Mutating a minibinder against a Caenorhabditis BolA-like protein

The binder covers an exposed strand edge on a BolA-like protein from Caenorhabditis, the helix face beside it, and a patch near the C-terminus. All structures and binding effects described here are predictions, with no measurements behind them.

Target sequence: MSSPADRVKTLLEEAIKPEKLNVIDESGGCEGFKFRILIIAEAFAGKRTLQNHRIVQEALAPIMKETHALTICAYAPEKWNQMTTEDREVAGCLDLAEGI

Starting minibinder, 82 residues: GAADELIEILKKEGLIEKDPRYSGDIFIVNGRDYDKALYIYNNYKLSDEMKKMMRNVISYIKEYPVINTFSKKDLIELMEEQ

Predicted structure:
Amino acid sequence: MSSPADRVKTLLEEAIKPEKLNVIDESGGCEGFKFRILIIAEAFAGKRTLQNHRIVQEALAPIMKETHALTICAYAPEKWNQMTTEDREVAGCLDLAEGI
Amino acid sequence: GAADELIEILKKEGLIEKDPRYSGDIFIVNGRDYDKALYIYNNYKLSDEMKKMMRNVISYIKEYPVINTFSKKDLIELMEEQ
């Protein structure tokens, strides 16, 4: 069986086909899965934060009942490339970018 | 403004909290506590603008009832979505 993080990566890759993807599994107990996700995809172009979050959560539907907490950083490539280091830090996404 | 005022109410009631891991304003939103969100909507004197913002929050957590993390900017964008 693949790990929970691998399942998340597979679901997002198949549904969204991201240019960049980093999934950090912070699950540490028996309360369910806890993930932090950076996902960069053209599918997010021209959309607002709520729309992008819904796209990610819809792709993760198969595991949502097992999921306790999510942090989602979802941006189009153009938007992400325009964001400064400070922009990324203020968004809570800077440390996720350093893994990719 | 109205979004900042609503954020303070959400913090007071414990529906959101500042994530202590970050120096910036990153908020943990308890999307598993739908009853608290309804309590706030029904029991606070909210302006019409704040009621609309609160409905956006309620709709989001009803659809995806997990604990979510938002930057302040993203939370305000959620509140102001129309």
């Amino acid at each position: 069986m693949s790990s929970p993080a691998d399942r998340v990566k597979t679901l997002l890759e198949e549904a969204i086909k991201p240019e960049k993807l980093n999934v950090i599994d912070e699950s540490g107990g028996c309360e369910g899965f806890k993930f932090r996700i950076l996902i960069i995809a053209e599918a997010f172009a021209g959309k607002r934060t709520l729309q992008n979050h819904r796209i990610v959560q819809e792709a993760l539907a198969p595991i949502m009942k097992e999921t306790h907490a999510l942090t989602i950083c979802a941006y189009a490539p153009e938007k992400w490339n325009q964001m400064t280091t400070e922009d990324r830090e203020v968004a809570g996404c800077l440390d996720l970018a350093e893994g990719i | 403004g109205a979004a900042d005022e609503l954020i303070e109410i959400l913090k007071k009631e414990g529906l959101i909290e500042k994530d202590p891991r970050y120096s910036g304003d990153i908020f943990i939103v308890n999307g598993r506590d739908y009853d608290k969100a309804l309590y706030i909507y029904n029991n606070y004197k909210l302006s019409d603008e704040m009621k609309k913002m609160m409905r956006n929050v309620i709709s989001y957590i009803k659809e995806y009832p997990v604990i979510n993390t938002f930057s302040k900017k993203d939370l305000i964008e959620l509140m102001e979505e129309q």

At the outset, binder Ile67 and Thr69 form backbone hydrogen bonds with target His68 and Leu70, while the binder's third and fourth helices meet the target helix around Thr49 to Glu58. Each round mutates the working design, meaning the best binder so far.

Round 1. Binder Arg32, a loop residue resting against target His68, changes to Lys. The way I see it, Arg32 to Lys is a predicted gain for binding, and it enters the working design. Lysine keeps the same contact, while binder Glu77 now meets target Arg48. That distant contact may help, but nothing local explains the gain.

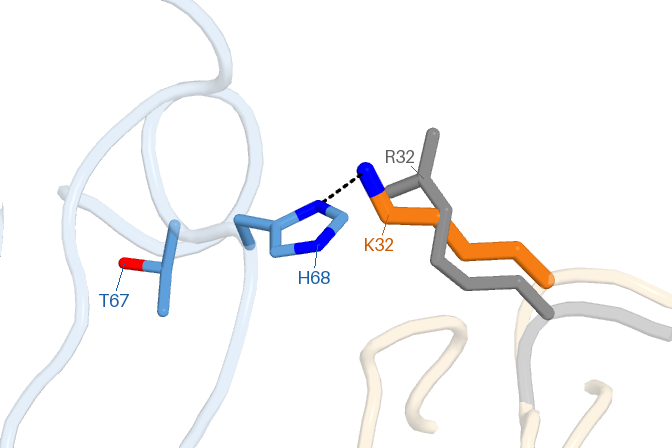
Binder Arg32 to Lys, with the old side chain gray, the new one orange, and target Thr67 and His68 blue. Throughout, dashed lines are the polar contacts of just the one model drawn; some don't hold up in repeat predictions, and the text doesn't count them.

Round 2. The new Lys32, lying against target His68, changes to Gly. For this mutation, predicted binding to the target is lower, so lysine stays. The binder can no longer be placed with confidence. Glycine removes the side chain and frees the backbone, which may both cost the contact and loosen the loop.

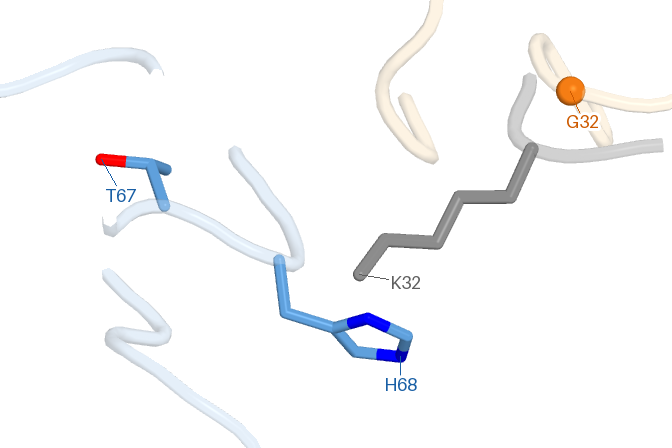
Binder Lys32 to Gly beside target Thr67 and His68.

Round 3. Ile67, in the binder's third strand, changes to Val. Its backbone hydrogen-bonds to target His68 and Leu70, and it rests on His68 and Ala69. The mutation is expected to leave affinity about intact, and it is not adopted. Valine keeps all these contacts, probably because it too is beta-branched and suits a strand.

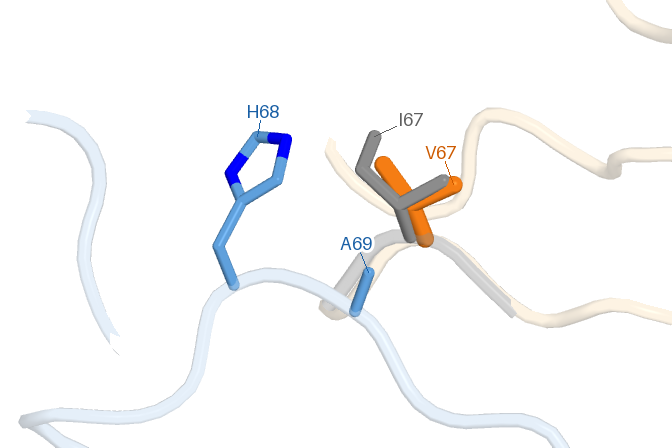
Binder Ile67 to Val beside target His68 and Ala69.

Round 4. Binder Val66, a loop residue touching target Met64 and Thr67, changes to Phe. I read this as a predicted loss for binding, and valine stays. The ring reaches target Gln57, Met64 and Leu70 but leaves Thr67, and binder Glu63 no longer sits near the like-charged target Glu58. Despite that relief, the ring may be too bulky beside the paired strands.

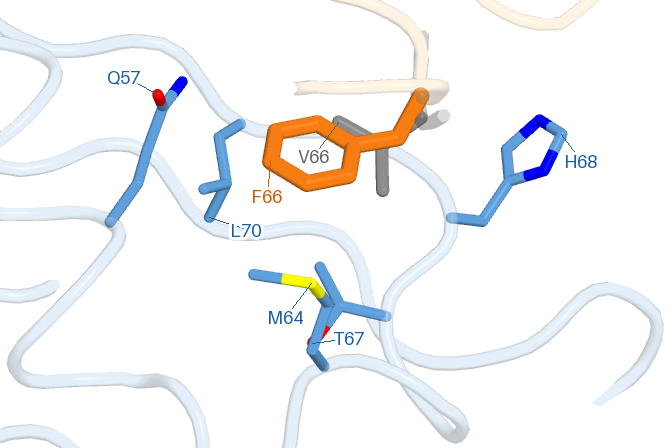
Binder Val66 to Phe among target Gln57, Met64, Thr67, His68 and Leu70.

Round 5. Binder Tyr64 changes to Arg. From its loop, the tyrosine lies against target Arg54 and Gln57 and hydrogen-bonds to Glu58. For Tyr64 to Arg, computed binding is far lower, and the mutation is dropped. No reliable bound arrangement emerges. Arginine could in principle pair with target Glu58, but losing the ring and bringing positive charge near Arg54 probably cost more.

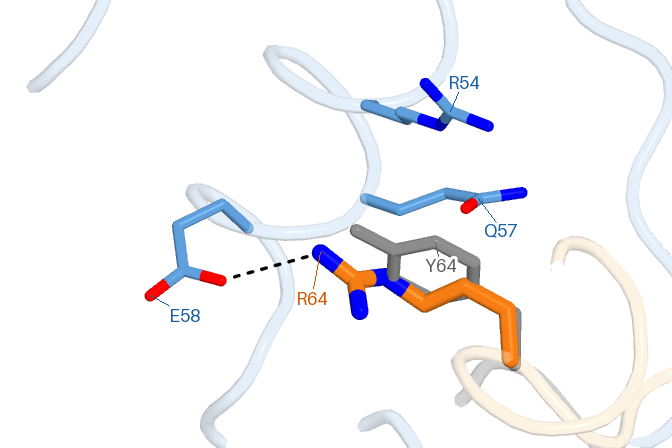
Binder Tyr64 to Arg with target Arg54, Gln57 and Glu58.

Round 6. Asp74, in the binder's fourth helix and touching target Thr49, changes to Glu. This mutation is expected to raise affinity for the target, and it is carried forward. Glutamate keeps the Thr49 contact and adds a hydrogen bond to target His53. Its extra methylene probably lets the same charged group reach a new partner.

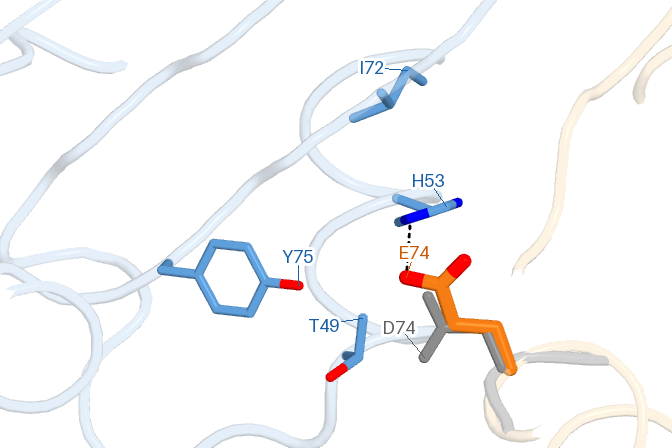
Binder Asp74 to Glu with target Thr49, His53, Ile72 and Tyr75.

Round 7. Binder Phe70, a third-strand residue seated against target Leu50 and His53, changes to Leu. As I see it, this is a loss for modelled binding, so Phe70 remains. Leucine only grazes His53 and misses Leu50. Binder Tyr60 also leaves target Arg54, and binder Ser71 leaves target Ala91. Hydrophobic character alone seems insufficient here.

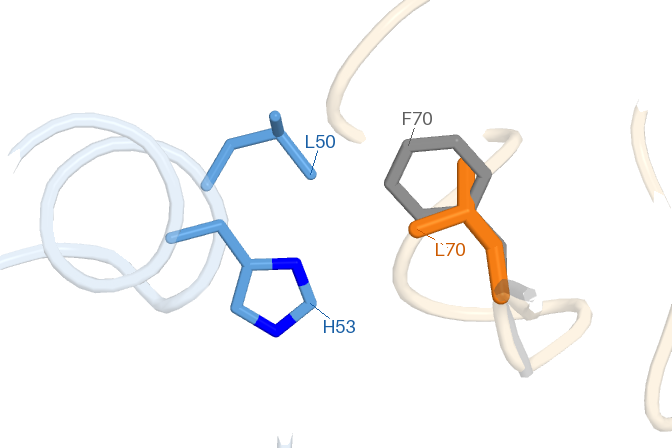
Binder Phe70 to Leu beside target Leu50 and His53.

Round 8. Binder Val66 to Phe returns, now with Glu74 in place and the valine still touching target Met64 and Thr67. Predicted binding is far lower, and the working design is unchanged. The ring again meets target Gln57, Met64 and Leu70 and gives up Thr67. Reaching new neighbours apparently does not make up for a poorer fit.

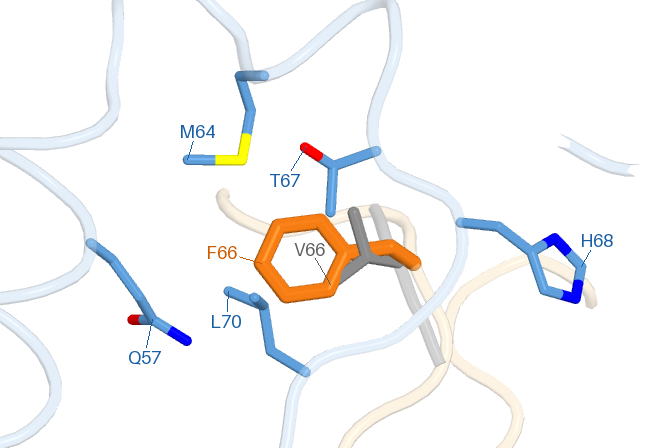
Binder Val66 to Phe with target Gln57, Met64, Thr67, His68 and Leu70.

Round 9. Binder Glu74, which touches target Thr49 and hydrogen-bonds to His53, changes to Tyr. The mutation is expected to lower affinity, so glutamate stays. Tyrosine keeps that hydrogen bond and lies across target Thr49, Leu50 and His53, and binder Glu81 gains contact with Leu50. However, binder Phe70 loses target Leu50, while binder Tyr60 and Tyr64 lose target Arg54. The large ring seems to make its contacts at its neighbours' expense.

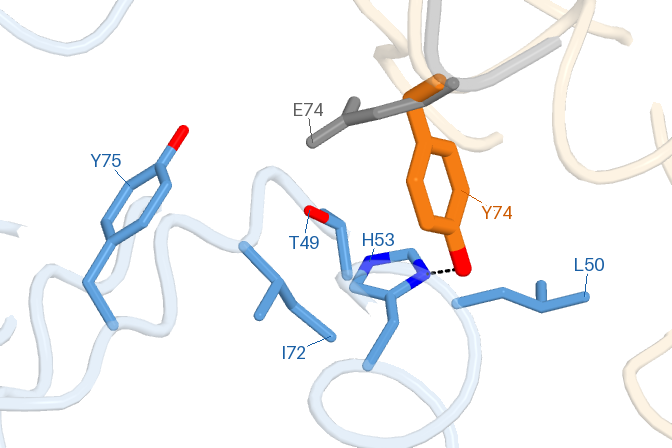
Binder Glu74 to Tyr among target Thr49, Leu50, His53, Ile72 and Tyr75.

Round 10. Binder Phe70, in contact with target Leu50 and His53, changes to Trp. To my eye, the prediction is a loss for binding, and the mutation is set aside. Although larger, tryptophan merely brushes His53 and loses Leu50. Its fused rings probably cannot settle where the phenyl ring sits.

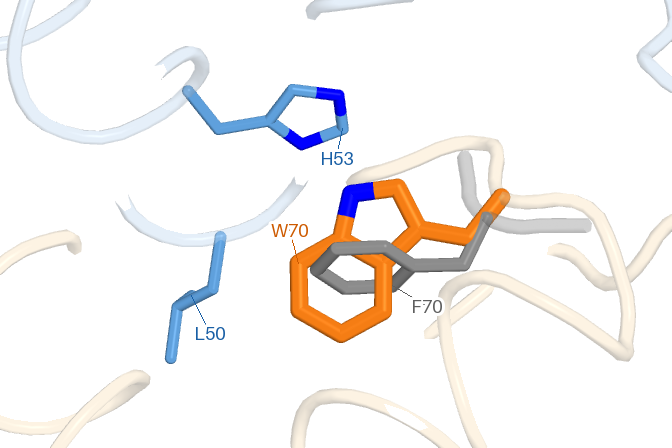
Binder Phe70 to Trp beside target Leu50 and His53.

Round 11. Binder Glu77, in the fourth helix, changes to Trp. The glutamate leans on target Arg48 and hydrogen-bonds to the backbone of Leu50. For Glu77 to Trp, modelled binding is much lower, and Glu77 is retained. Tryptophan touches target Thr49 instead. Binder Tyr64 gains packing with target Glu58 and Met64, but binder Glu74 loses its bond to target His53, and binder Tyr60 and Ser71 part from target Arg54 and Ala91, respectively. A carboxylate suits the free backbone amides at the start of a helix, a role tryptophan probably cannot fill.

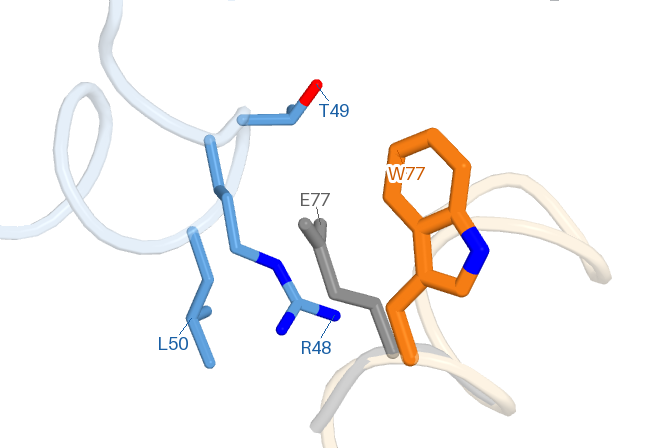
Binder Glu77 to Trp with target Arg48, Thr49 and Leu50.

Round 12. Binder Phe70, whose ring spans target Leu50 and His53, changes to Thr. This is expected to lower affinity sharply, and it is not kept. The binder's placement becomes uncertain, so no new contacts can be trusted. Threonine favors strands but is probably too short to cover this patch.

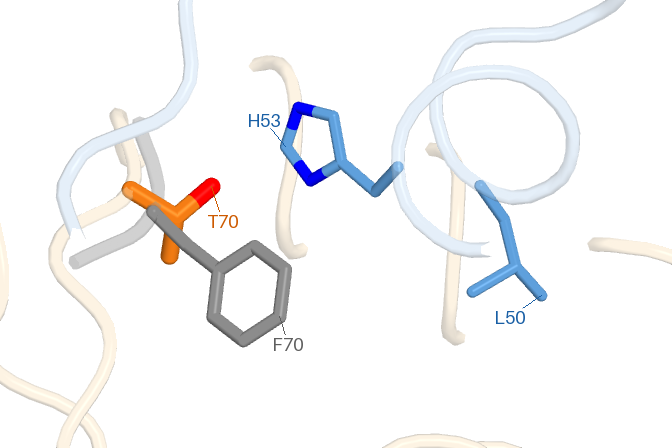
Binder Phe70 to Thr beside target Leu50 and His53.

Round 13. Binder Phe70 changes to His, replacing the ring that meets target Leu50 and His53. I take this as a predicted loss for binding, and phenylalanine stays. The new histidine touches and hydrogen-bonds to target His53 but misses Leu50, and binder Tyr60 and Ser71 again lose target Arg54 and Ala91. A polar bond apparently cannot replace the nonpolar contact.

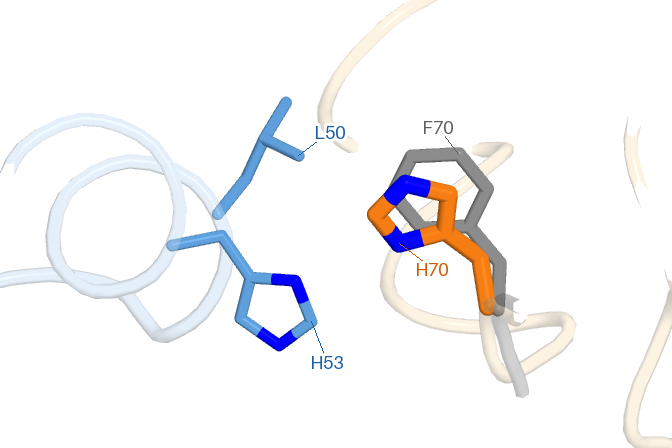
Binder Phe70 to His beside target Leu50 and His53.

Round 14. Binder Ile67 to Val recurs, now alongside Glu74. The isoleucine still pairs with the backbone of target His68 and Leu70 and touches His68 and Ala69. Predicted binding is roughly steady, and Ile67 remains. Valine preserves those contacts, although hydrogen bonds from binder Lys32 to target His68 and from binder Glu77 to target Leu50 disappear. The backbone pairing seems to matter more than isoleucine's extra carbon.

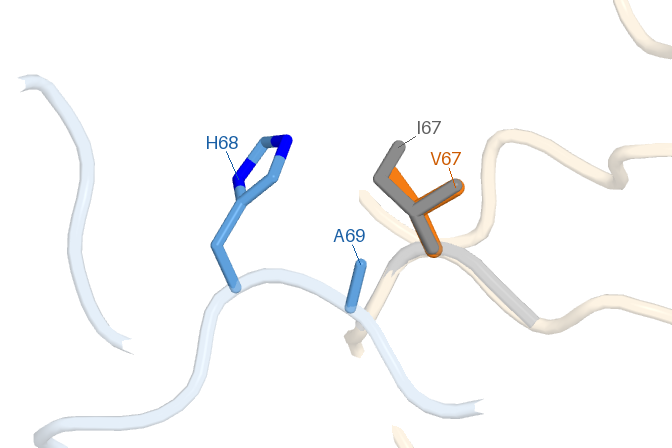
Binder Ile67 to Val with target His68 and Ala69.

Round 15. Binder Phe70, lying over target Leu50 and His53, changes to Glu. The mutation is expected to lower affinity greatly and is discarded. Glu70 hydrogen-bonds to target His53 without the ring's packing. Binder Glu74 switches its bond from target His53 to Tyr75, and binder Tyr60 loses target Arg54 and Gln57, though binder Glu77 and Glu81 pick up target Thr49 and Arg48, respectively. A charge here probably sacrifices the Leu50 contact and disturbs the surrounding polar network.

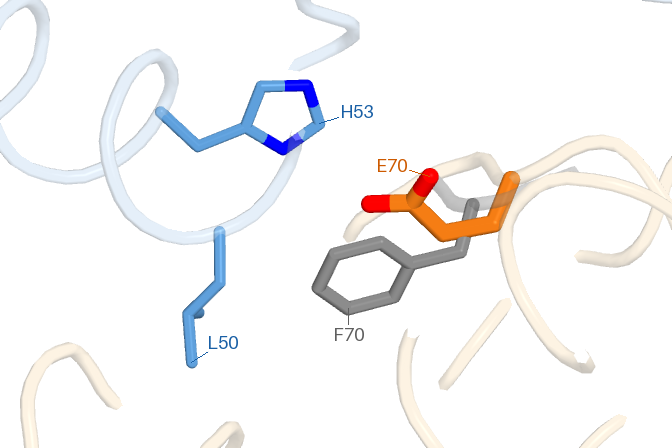
Binder Phe70 to Glu beside target Leu50 and His53.

Round 16. Binder Leu78, a fourth-helix residue nestled against target Leu50, changes to Arg. The way I see it, this is a large loss for predicted binding, so leucine stays. The complex has no dependable geometry. A long, charged side chain is probably a poor partner for the nonpolar target Leu50, especially with Arg54 nearby.

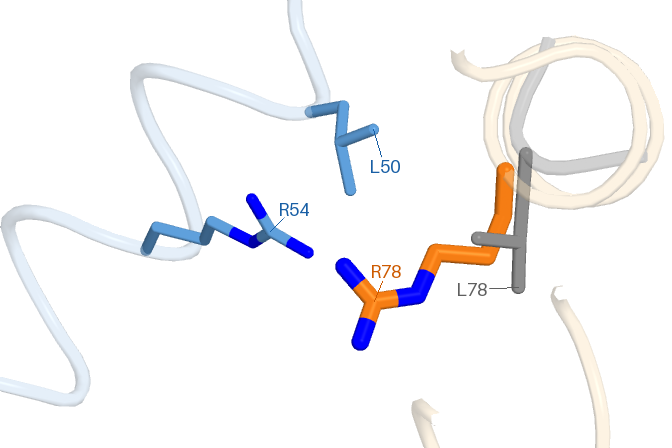
Binder Leu78 to Arg with target Leu50 and Arg54.

Round 17. Ile26, in the binder's second strand and touching target Ala91 and Gly92, changes to Val. For Ile26 to Val, computed binding is about steady, and the working design keeps isoleucine. Valine only skims target Val90, Ala91 and Gly92, while binder Tyr22 gains a hydrogen bond to the Gly92 backbone. These changes may offset each other, or this patch may contribute little.

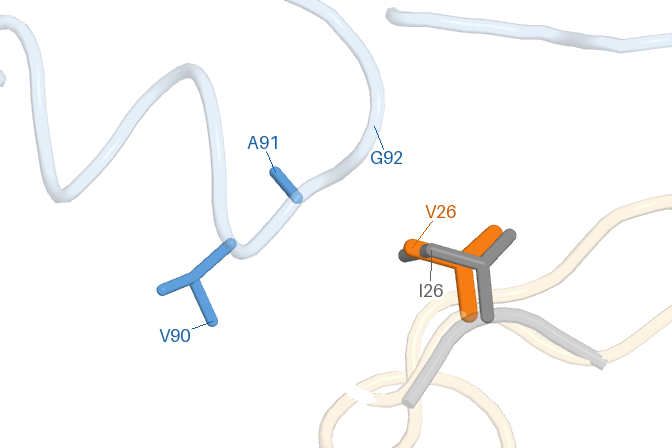
Binder Ile26 to Val with target Val90, Ala91 and Gly92.

Round 18. Binder Asn68, a third-strand residue hydrogen-bonded to target Gln57, changes to His. This mutation is expected to raise affinity greatly, and it joins the working design. The new histidine makes only glancing contact with target Gln57 and Leu70, and binder Val66 loses target Met64. These contacts do not explain the gain.

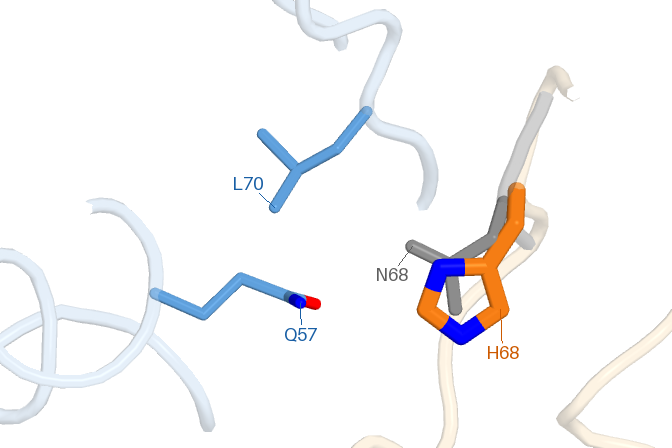
Binder Asn68 to His beside target Gln57 and Leu70.

Round 19. Binder Tyr22, a loop residue that hydrogen-bonds to target Arg36 and rests on Gly92, changes to Phe. I read this as a non-event for predicted binding, and tyrosine stays. The ring keeps its contact with target Gly92 while the bond to Arg36 disappears, suggesting that the hydroxyl adds little.

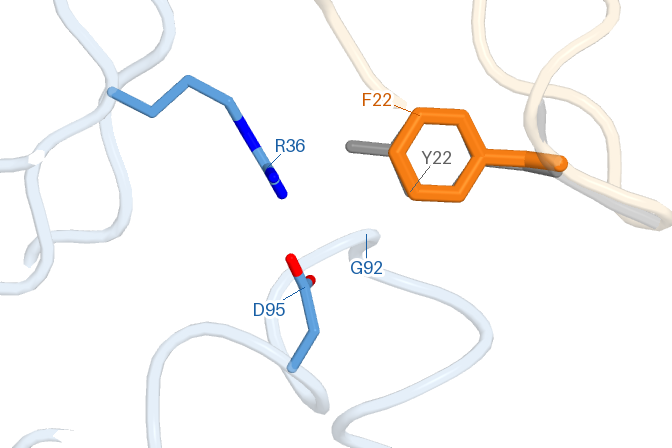
Binder Tyr22 to Phe with target Arg36, Gly92 and Asp95.

The best design overall combines Arg32 to Lys, Asp74 to Glu and Asn68 to His. It is predicted to bind far better than the starting design, and its interface is modelled with confidence.

Final sequence: GAADELIEILKKEGLIEKDPRYSGDIFIVNGKDYDKALYIYNNYKLSDEMKKMMRNVISYIKEYPVIHTFSKKELIELMEEQ

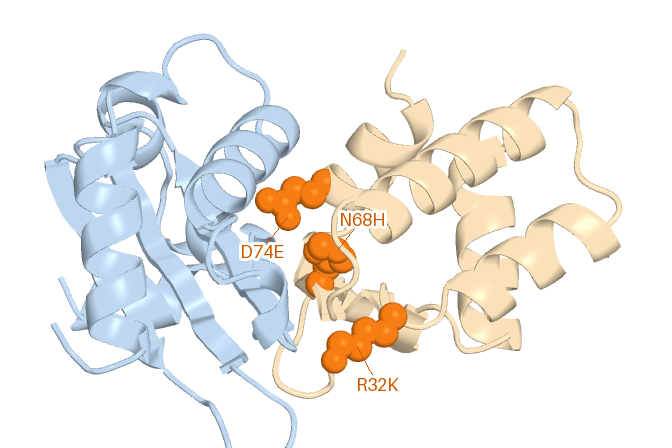
The whole final complex, with the target pale blue, the binder pale orange, and side chains that differ from the start as orange spheres.

The predictions favor a binder that pairs with the target's strand edge through Ile67 and Thr69 and covers the adjacent helix with well-fitted nonpolar groups. Binder Phe70 spans target Leu50 and His53, and every replacement tried fares worse. Binder Leu78 and the unmutated Tyr60 also cover target Leu50, while binder Tyr64 lies over target Arg54 and Gln57.

Around this core, the predictions favor glutamate at binder position 74, reaching target His53, and at 77, where it forms a salt bridge with target Arg48 and bonds to the backbone of Thr49 and Leu50. They also prefer lysine at binder position 32 and histidine at 68, for less clear reasons. Valine is tolerated at binder positions 26 and 67, as is phenylalanine at 22.

The binder changes they disfavor are bulky rings at 66, 74 and 77, arginine at 64 and 78, glycine at 32, and swaps of Phe70, especially for a short or negatively charged side chain.